Editing a nanobody against a staphylococcal Thoeris anti-defense 2-like protein

The target was a Thoeris anti-defense 2-like domain-containing protein from Staphylococcus: MNIQEATKLAMKQGKAIYRKDLRNEGLRGEILPTNDPFHGMIYTIADKKSYKQRWQPMAEDLISNEWFVLGE

The starting nanobody, numbered sequentially like the target, was: QVQLVESGGGLVQAGGSLRLSCAASGSLSDYVTMGWYRQAPGKERELVAAINYDGEIYYADSVKGRFTISRDNAKNTVYLQMNSLKPEDTAVYYCNFRDYYYEDDDPYYRLYWGKGTPVTVSS

Here is the predicted structure of the unmutated complex.
């Protein structure tokens, strides 16, 4: 999926998205997409008990087709 | 299951005040964002005010200085004090809770919405 498709599906389910290509290389980035005015796109790998870190995307993240929805 | 129950809406004259309340039944995490949205006829739903689990507060520019959001964590309740009401504030007001949690090491959130409480401000 591209990021638009993955984000839409994840928001409907309240789930995180990840890049499968990065995960296959051992990179553990999970993004919880929200319209929450305090958080927005939350980067969650660094702190599982706190939702403090905002995602800082790279340009390649925005054009990737390797996006998937995490979990159930 | 979590259910949200809103109260405090009604008809009020311009310049008047109303206090909205929204209480959640059921179990929530320690990481809940609470907020108030409104939708006027023929308009899109807009965020009015929100309060984060760490106490950070947001107001829309149109209500800043007139509306005050607060929460009572012991009661899982959010409040909206609406002062100096204008006819432009006429809308159905909805409360929203976003509950952040982990399940099997995966991050999630769940959204809960109230049914809405009508507010009418007459001139």
């Amino acid at each position: 999926m591209n990021i638009q498709e993955a984000t839409k599906l994840a928001m409907k389910q309240g789930k995180a998205i990840y890049r499968k290509d990065l995960r296959n290389e051992g990179l553990r980035g999970e993004i919880l997409p929200t319209n929450d005015p305090f958080h927005g796109m939350i980067y969650t790998i660094a702190d599982k008990k706190s939702y403090k870190q905002r995602w800082q995307p790279m340009a390649e993240d925005l054009i990737s087709n390797e996006w998937f929805v995490l979990g159930e | 299951q979590v259910q949200l129950v809103e109260s405090g809406g009604g008809l009020v004259q311009a310049g008047g005040s109303l206090r909205l309340s929204c209480a959640a039944s059921g179990s929530l995490s320690d990481y809940v964002t609470m907020g108030w949205y409104r939708q006027a006829p023929g308009k899109e739903r807009e965020l009015v005010a929100a309060i984060n689990y760490d106490g950070e507060i947001y107001y829309a520019d149109s209500v800043k200085g007139r509306f005050t959001i607060s929460r009572d964590n012991a009661k899982n309740t959010v409040y909206l004090q609406m002062n100096s009401l204008k006819p432009e504030d006429t809308a159905v007001y909805y409360c929203n809770f976003r509950d952040y949690y982990y399940e099997d090491d995966d991050p999630y959130y769940r959204l809960y919405w109230g049914k809405g409480t009508p507010v009418t401000v007459s001139s």

All structures and outcomes described here came from computation, and none was measured.

The first mutant carried p.Tyr31Trp in the binder's CDR1, where tyrosine lay against target Tyr51. With this edit, predicted affinity held steady, so the starting design remained the parent, the best design so far and the basis for further edits. Tryptophan met the same target residue, and its larger ring apparently found nothing more to grip.

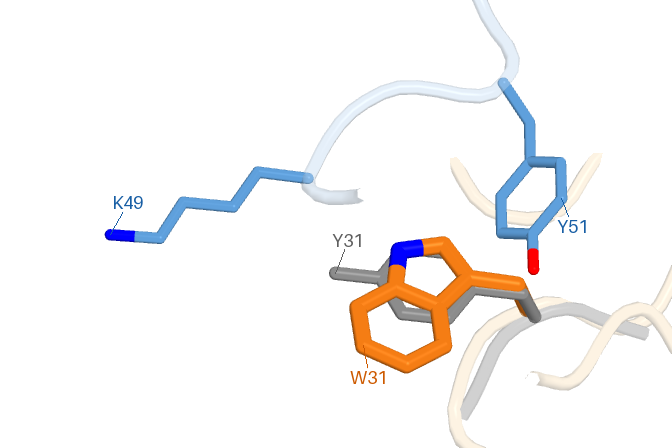
The p.Tyr31Trp edit near target Lys49 and Tyr51, with the old side chain gray, the new one orange and target residues blue. In every panel, a dashed line is a polar contact in that particular model; only those that persist from model to model count as bonds in the text.

The edit p.Pro107Trp replaced a CDR3 proline that rested on Thr44, in a target strand. In its presence, modelled binding appeared unaffected, and the parent was kept. Tryptophan reached target Thr44, Lys48 and Tyr51 and hydrogen-bonded to the Lys48 backbone. Binder residues 101 and 102 lost their hold on Tyr51, however, so the loop may simply have traded contacts.

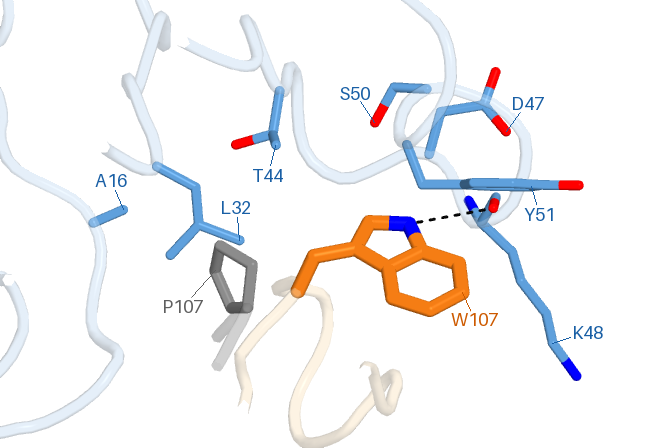
The p.Pro107Trp edit with target Thr44, Lys48 and Tyr51.

The next mutant combined p.Glu56Ile in CDR2 with p.Tyr101Gln and p.Tyr109Leu in CDR3. Glu56 had touched target Phe38, and Tyr101 had made a backbone hydrogen bond to target Tyr51. Tyr109 had covered target Gly14, Leu32 and Thr34, hydrogen-bonding to the backbones of Gly14 and Pro33. The combination amounted to a large predicted loss for binding and was discarded. No reliable complex emerged, so the damage could not be traced to one edit.

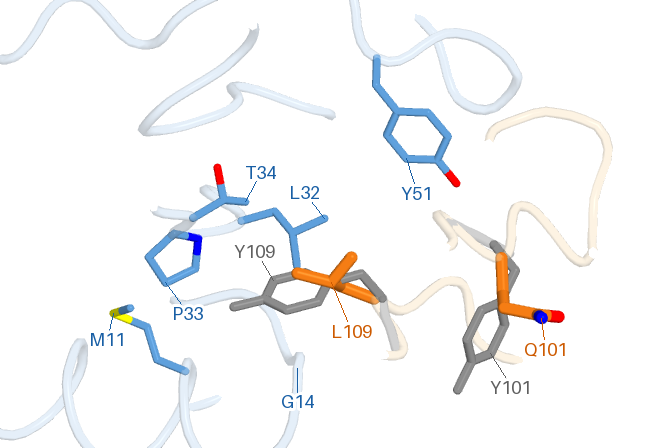
The p.Tyr109Leu and p.Tyr101Gln edits, laid onto the parent's pose, with target Gly14, Leu32, Thr34 and Tyr51.

In p.Tyr102Asp, an acid replaced a CDR3 ring that leaned on target Lys48 and Tyr51. Relative to the parent, the edit did not alter the predicted association and was not kept. Residue 102 gave up that packing but made a backbone hydrogen bond with Tyr51, suggesting that its ring was dispensable.

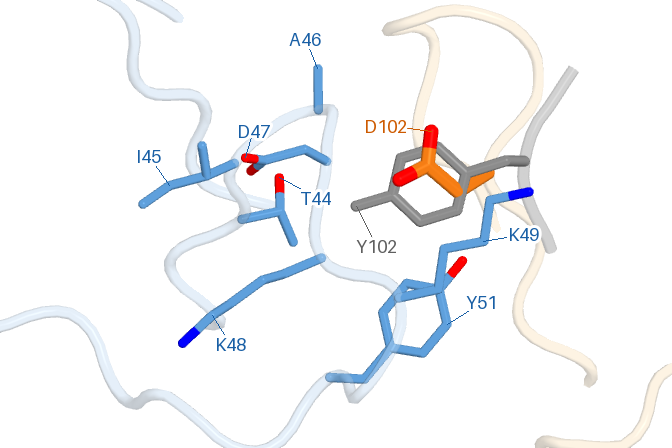
The p.Tyr102Asp edit with target Lys48, Lys49 and Tyr51.

The edits p.Tyr31Phe and p.Pro107Tyr altered binder residues that touched target Tyr51 and Thr44, respectively. The prediction flagged little if any change in affinity, and the parent stayed. Phe31 only grazed target Lys52, while Tyr107 spread over target Leu32, Thr44 and Lys52. Binder residues 100 to 102 lost contact with Tyr51, so the added packing may again have been offset.

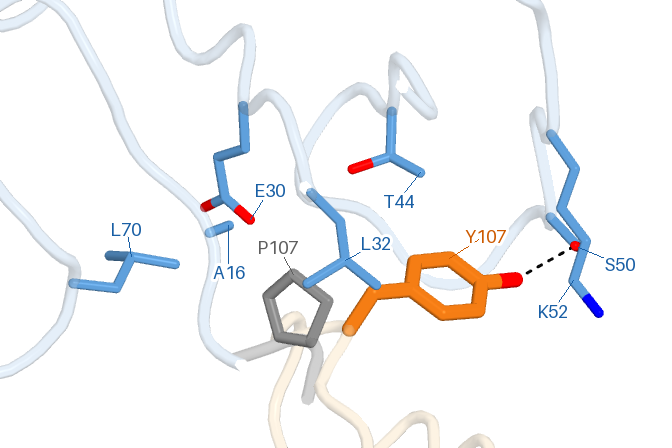
The p.Pro107Tyr edit with target Leu32, Thr44 and Lys52.

With p.Tyr102Glu, a longer acid replaced the binder ring lying against target Lys48 and Tyr51. The change left computed affinity where it was and was set aside. Glutamate packed against Lys48 but formed no salt bridge. Exposed charges are well solvated by water, which may explain why neither acid profited from this lysine-rich loop.

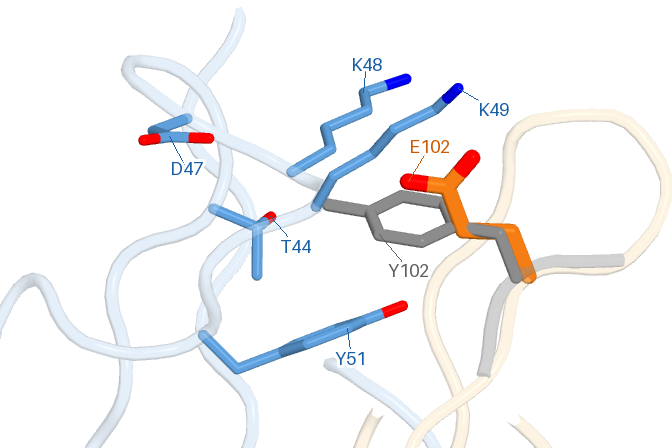
The p.Tyr102Glu edit with target Lys48, Lys49 and Tyr51.

The edit p.Tyr58Leu changed a CDR2 residue that sat against Pro37 and Phe38 in a target loop. In its presence, predicted binding appeared enhanced, and this mutant became the parent. Leucine kept both nonpolar partners. Elsewhere, binder Pro107 gained target Leu32, while binder Thr33 lost its hydrogen bond to target Asp36 and framework Leu47 left Pro37. The smaller side chain may have let the nanobody settle differently, although the contacts gave no clear explanation.

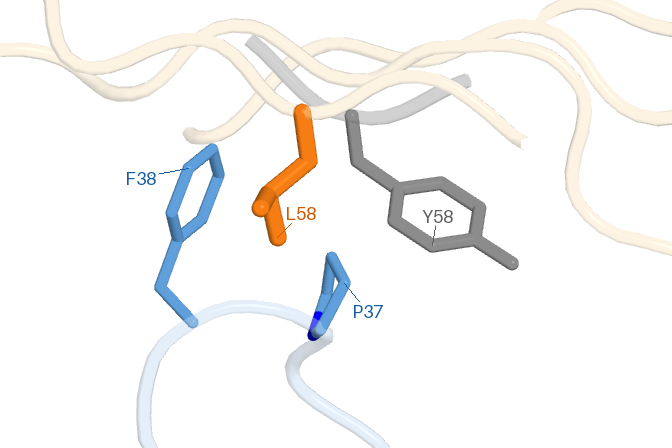
The p.Tyr58Leu edit with target Pro37 and Phe38.

The next mutant paired p.Asp54Met with p.Tyr109Asn. In the new parent, CDR2 Asp54 formed a salt bridge with target Lys52, and Tyr109 covered target Gly14 and Leu32 through Thr34. The pair proved a non-event for predicted binding and was not retained. Methionine still touched Lys52, without the charge pairing. Asparagine kept only the backbone-to-backbone hydrogen bond with Gly14, while binder Thr33 regained target Asp36. The main chain at position 109 may therefore have mattered more than the ring.

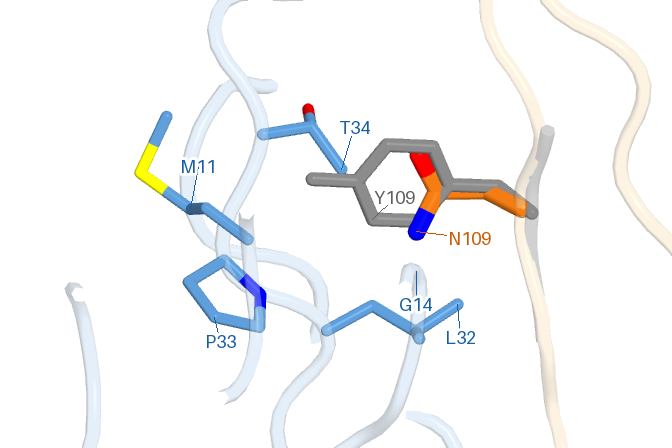
The p.Tyr109Asn edit with target Gly14, Leu32, Pro33 and Thr34.

The edits p.Thr33His in CDR1 and p.Tyr100Val in CDR3 came together. Thr33 had rested on target Pro37 and Phe38, while Tyr100 had packed against target Leu32, Ile42 and Tyr51 and hydrogen-bonded to Asp36. Relative to the parent, they weakened the modelled association and were dropped. His33 made its own hydrogen bond to Asp36, but Val100, short and lacking a hydroxyl, reached neither Asp36 nor Ile42. Losing tyrosine's dual role was a plausible cause, though neither edit was tested alone.

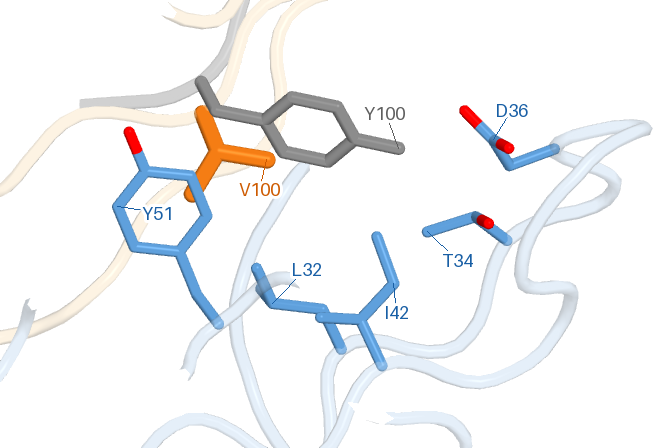
The p.Tyr100Val edit with target Leu32, Asp36, Ile42 and Tyr51.

The edit p.Asp105Glu lengthened a CDR3 acid that only brushed target Ala46 and Lys49. The calculation pointed to essentially unchanged affinity, and the parent stood. Glutamate merely skimmed Ala46, so the extra methylene apparently brought no useful partner within reach.

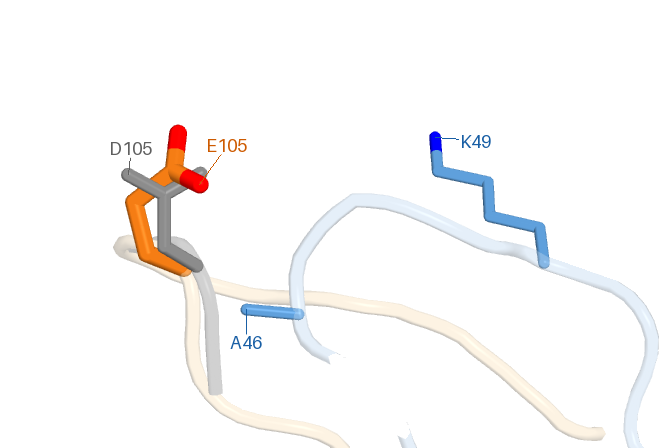
The p.Asp105Glu edit with target Ala46 and Lys49.

The edits p.Asp106His and p.Pro107Leu changed neighbors in CDR3. Asp106 had touched target Leu70, and Pro107 had touched target Leu32 and Thr44. Through this pair, predicted affinity rose, and the mutant became the parent. His106 kept Leu70 and hydrogen-bonded to target Glu30, an acid that had lain unfavorably close to Asp106 in the starting design. Leu107 added target Ile42 to the proline's contacts, and binder Thr33 recovered its bond to target Asp36. Better charge matching and fuller nonpolar packing could both have contributed, but their shares were unknown.

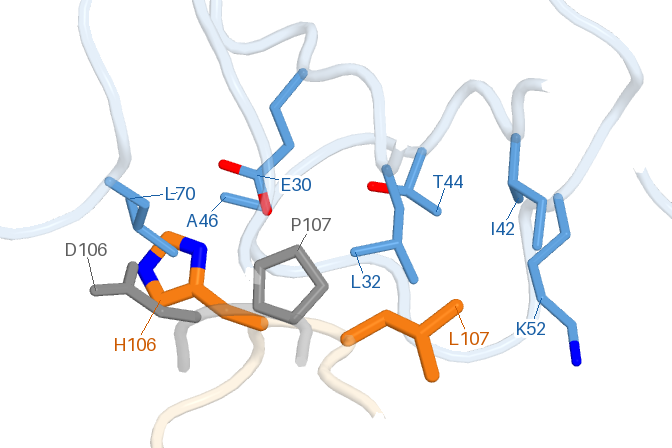
The p.Asp106His and p.Pro107Leu edits with target Glu30, Leu32, Ile42, Thr44 and Leu70.

Three adjacent CDR3 edits followed: p.Leu107Tyr, p.Tyr108Ile and p.Tyr109His. Leu107 had packed against target Leu32, Ile42 and Thr44, Tyr108 against Lys15 and Leu70, and Tyr109 against Gly14, Leu32 and Thr34. In their presence, computed binding appeared diminished, and the parent was retained. Tyr107 left Leu32 and Ile42 for target Lys49 and Lys52, and Ile108 lost both of the ring's partners. His109 kept the Gly14 backbone bond but not the bond to target Pro33. Thinner coverage of the target's nonpolar surface probably accounted for the decline.

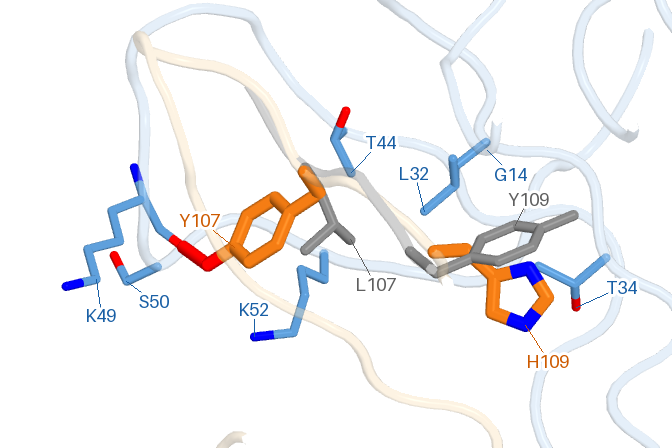
The p.Leu107Tyr and p.Tyr109His edits with target Gly14, Leu32, Thr34, Thr44 and Lys49.

The edit p.Tyr102Trp enlarged a CDR3 ring that now made only glancing contact with target Lys49, Ser50 and Lys52. It proved neutral for predicted binding and was not adopted. Tryptophan did settle against target Thr44, Lys49 and Tyr51, but packing along this edge seemed to be worth little by itself.

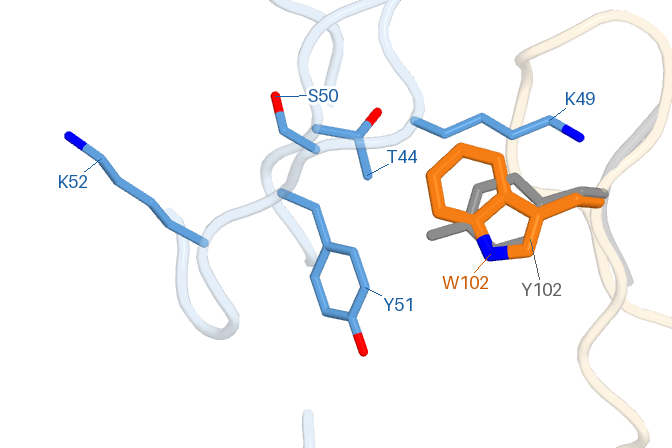
The p.Tyr102Trp edit with target Thr44, Lys49 and Tyr51.

Another mutant combined p.Thr33Ile, p.Ile51Val and p.Tyr102Ile. Thr33 had hydrogen-bonded to target Asp36 and touched Phe38. Ile51, in CDR2, had scarcely reached Phe38, and Tyr102 had skimmed the target loop around Lys49. Relative to the parent, the three weakened the predicted association and were discarded. Val51 remained marginal and Ile102 touched Lys49, while Ile33 kept Phe38 but lost Asp36. Because position 102 had tolerated varied side chains, removing the threonine hydroxyl beside an acid was the likeliest cause, though an unproven one.

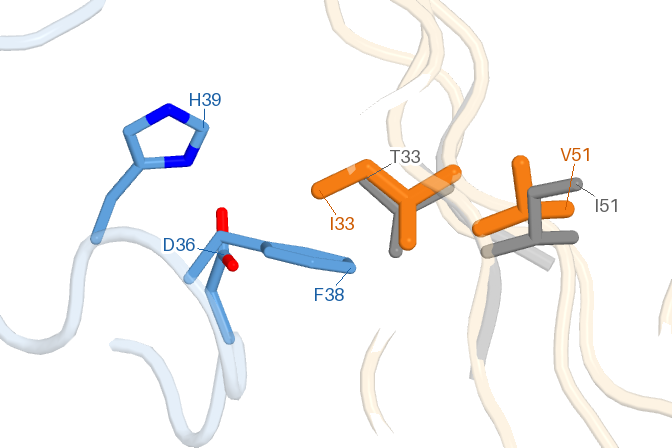
The p.Thr33Ile and p.Ile51Val edits with target Asp36, Phe38 and His39.

In CDR2, p.Ile57Thr changed a residue that barely reached target Phe38, and p.Leu58Tyr restored the original ring where leucine met target Pro37 and Phe38. The model flagged no appreciable shift in affinity, so the parent kept Ile57 and Leu58. Both new residues made the same contacts as those they replaced. Leucine's earlier advantage may thus have depended on its surroundings, or been balanced here by Thr57.

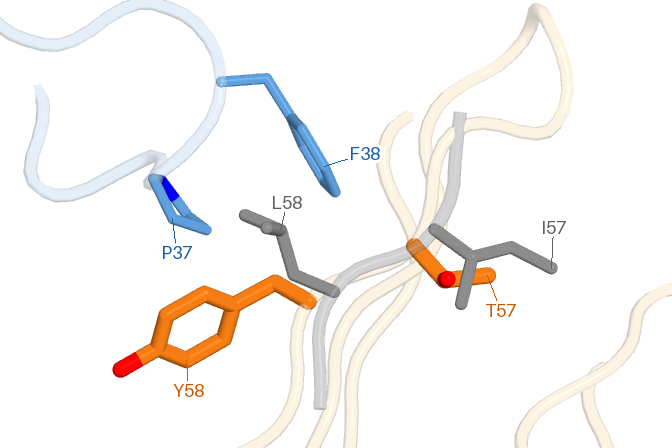
The p.Leu58Tyr and p.Ile57Thr edits with target Pro37 and Phe38.

The edits p.Thr33Arg, p.Asn52Gly and p.Tyr109Arg spanned all three CDRs. Thr33 had engaged target Asp36 and Phe38, Asn52 had touched Phe38 and hydrogen-bonded to target His39, and Tyr109 had lain across target Gly14, Leu32 and Thr34. With these changes, predicted affinity fell sharply, and the mutant was dropped. The model found no dependable binding arrangement. Two long, charged side chains may have fitted poorly while glycine removed support for Phe38, but no contacts were available to check this.

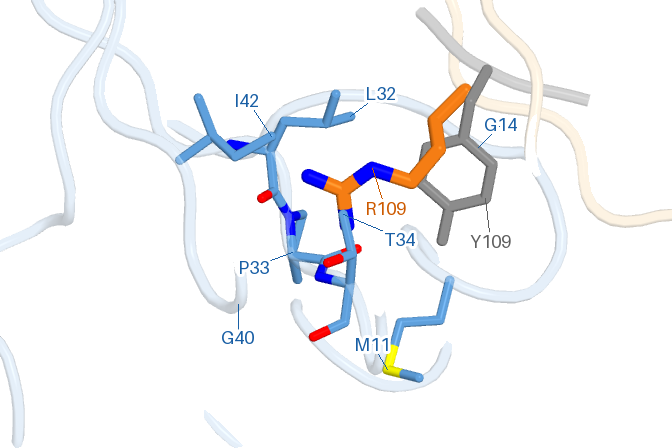
The p.Tyr109Arg edit, laid onto the parent's pose, with target Gly14, Leu32, Pro33 and Thr34.

The next mutant carried p.Tyr31Asp, p.Tyr101Phe and p.Tyr102Trp. In the parent, neither Tyr31 nor Tyr101 held a steady target contact, and Tyr102 only grazed target Lys49, Ser50 and Lys52. In the presence of these edits, modelled binding appeared enhanced, and the mutant became the parent. Asp31 formed a salt bridge with target Lys52, Trp102 packed against target Thr44 and Lys49, and Phe101 remained unengaged. Since Trp102 alone had been neutral, the salt bridge was the most plausible source of the gain, although Asp31 was never tested separately.

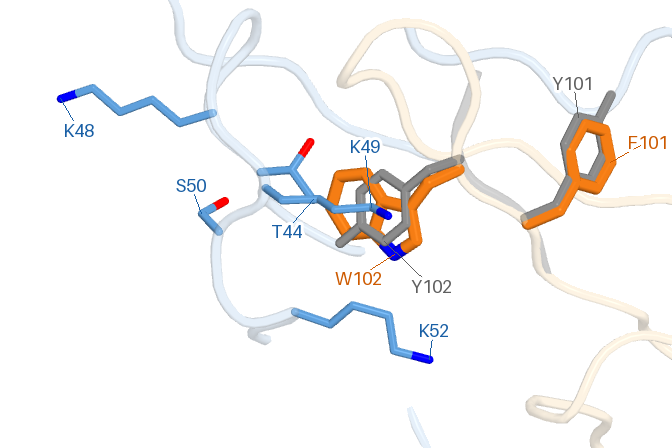
The p.Tyr102Trp and p.Tyr101Phe edits with target Thr44, Lys49 and Lys52.

The edits p.Asp105Glu and p.Tyr109Leu were then combined in CDR3. Asp105 now touched target Asp47, and Tyr109 retained its contacts with target Gly14 and Leu32 through Thr34. The pair made no real difference to predicted binding and was not kept. Glu105 gained a salt bridge with target Arg28, while Leu109 preserved the Gly14 backbone bond and Thr34 contact but lost Leu32 and Pro33. These changes may have cancelled. The result also suggested that Leu109 alone had not caused the earlier collapse with Ile56 and Gln101.

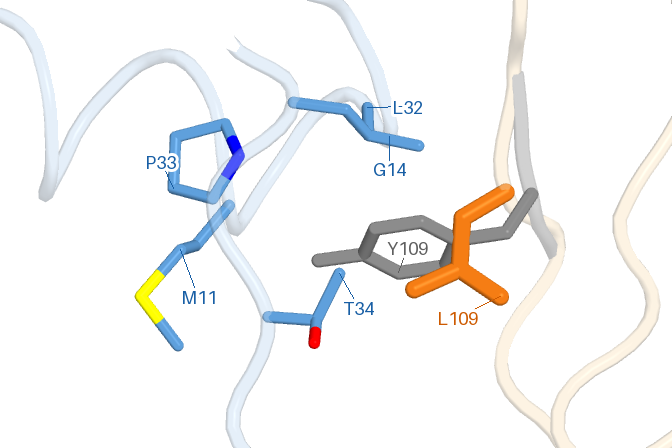
The p.Tyr109Leu edit with target Gly14, Leu32, Pro33 and Thr34.

The best design carried p.Tyr31Asp, p.Tyr58Leu, p.Tyr101Phe, p.Tyr102Trp, p.Asp106His and p.Pro107Leu. It was predicted to bind far better than the starting nanobody, with a confidently modelled interface, and its sequence was: QVQLVESGGGLVQAGGSLRLSCAASGSLSDDVTMGWYRQAPGKERELVAAINYDGEILYADSVKGRFTISRDNAKNTVYLQMNSLKPEDTAVYYCNFRDYFWEDDHLYYRLYWGKGTPVTVSS

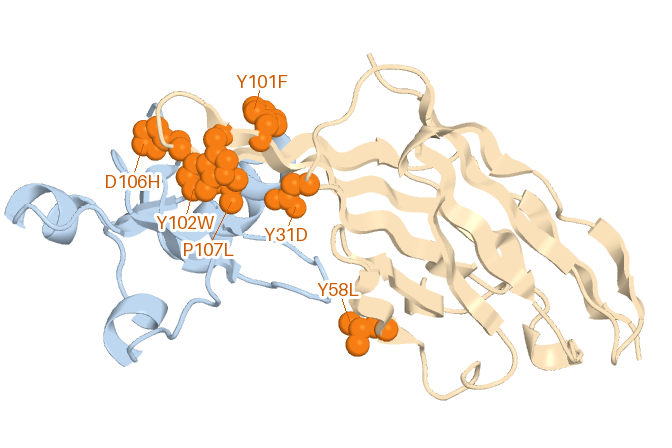
The whole final complex, with the target pale blue, the binder pale orange and side chains that differ from the start as orange spheres.

The predictions favored a binder that covered two nonpolar patches. Target Pro37 and Phe38 were held by binder Thr33, Leu47, Ala50, Asn52, Glu56 and Leu58, with either leucine or tyrosine workable at position 58. Target Leu32, Ile42 and Thr44 were covered by binder Tyr100 and Leu107, while binder Tyr108 lay against target Lys15 and Leu70. At position 107, the favored design had a medium aliphatic side chain, and large rings brought no gain.

Around these patches, the predictions favored matched polar partners: hydroxyls at binder positions 33 and 100 for target Asp36, histidine at 106 for target Glu30, and an acid at 31 for target Lys52. Binder position 109 supplied a backbone bond to target Gly14 and tolerated asparagine or leucine, and position 102 accepted both rings and acids. The changes to avoid, all inferred from combined edits, were replacing Thr33, shrinking Tyr100 or Tyr108, leaving an acid at 106 beside target Glu30, and disturbing both patches at once.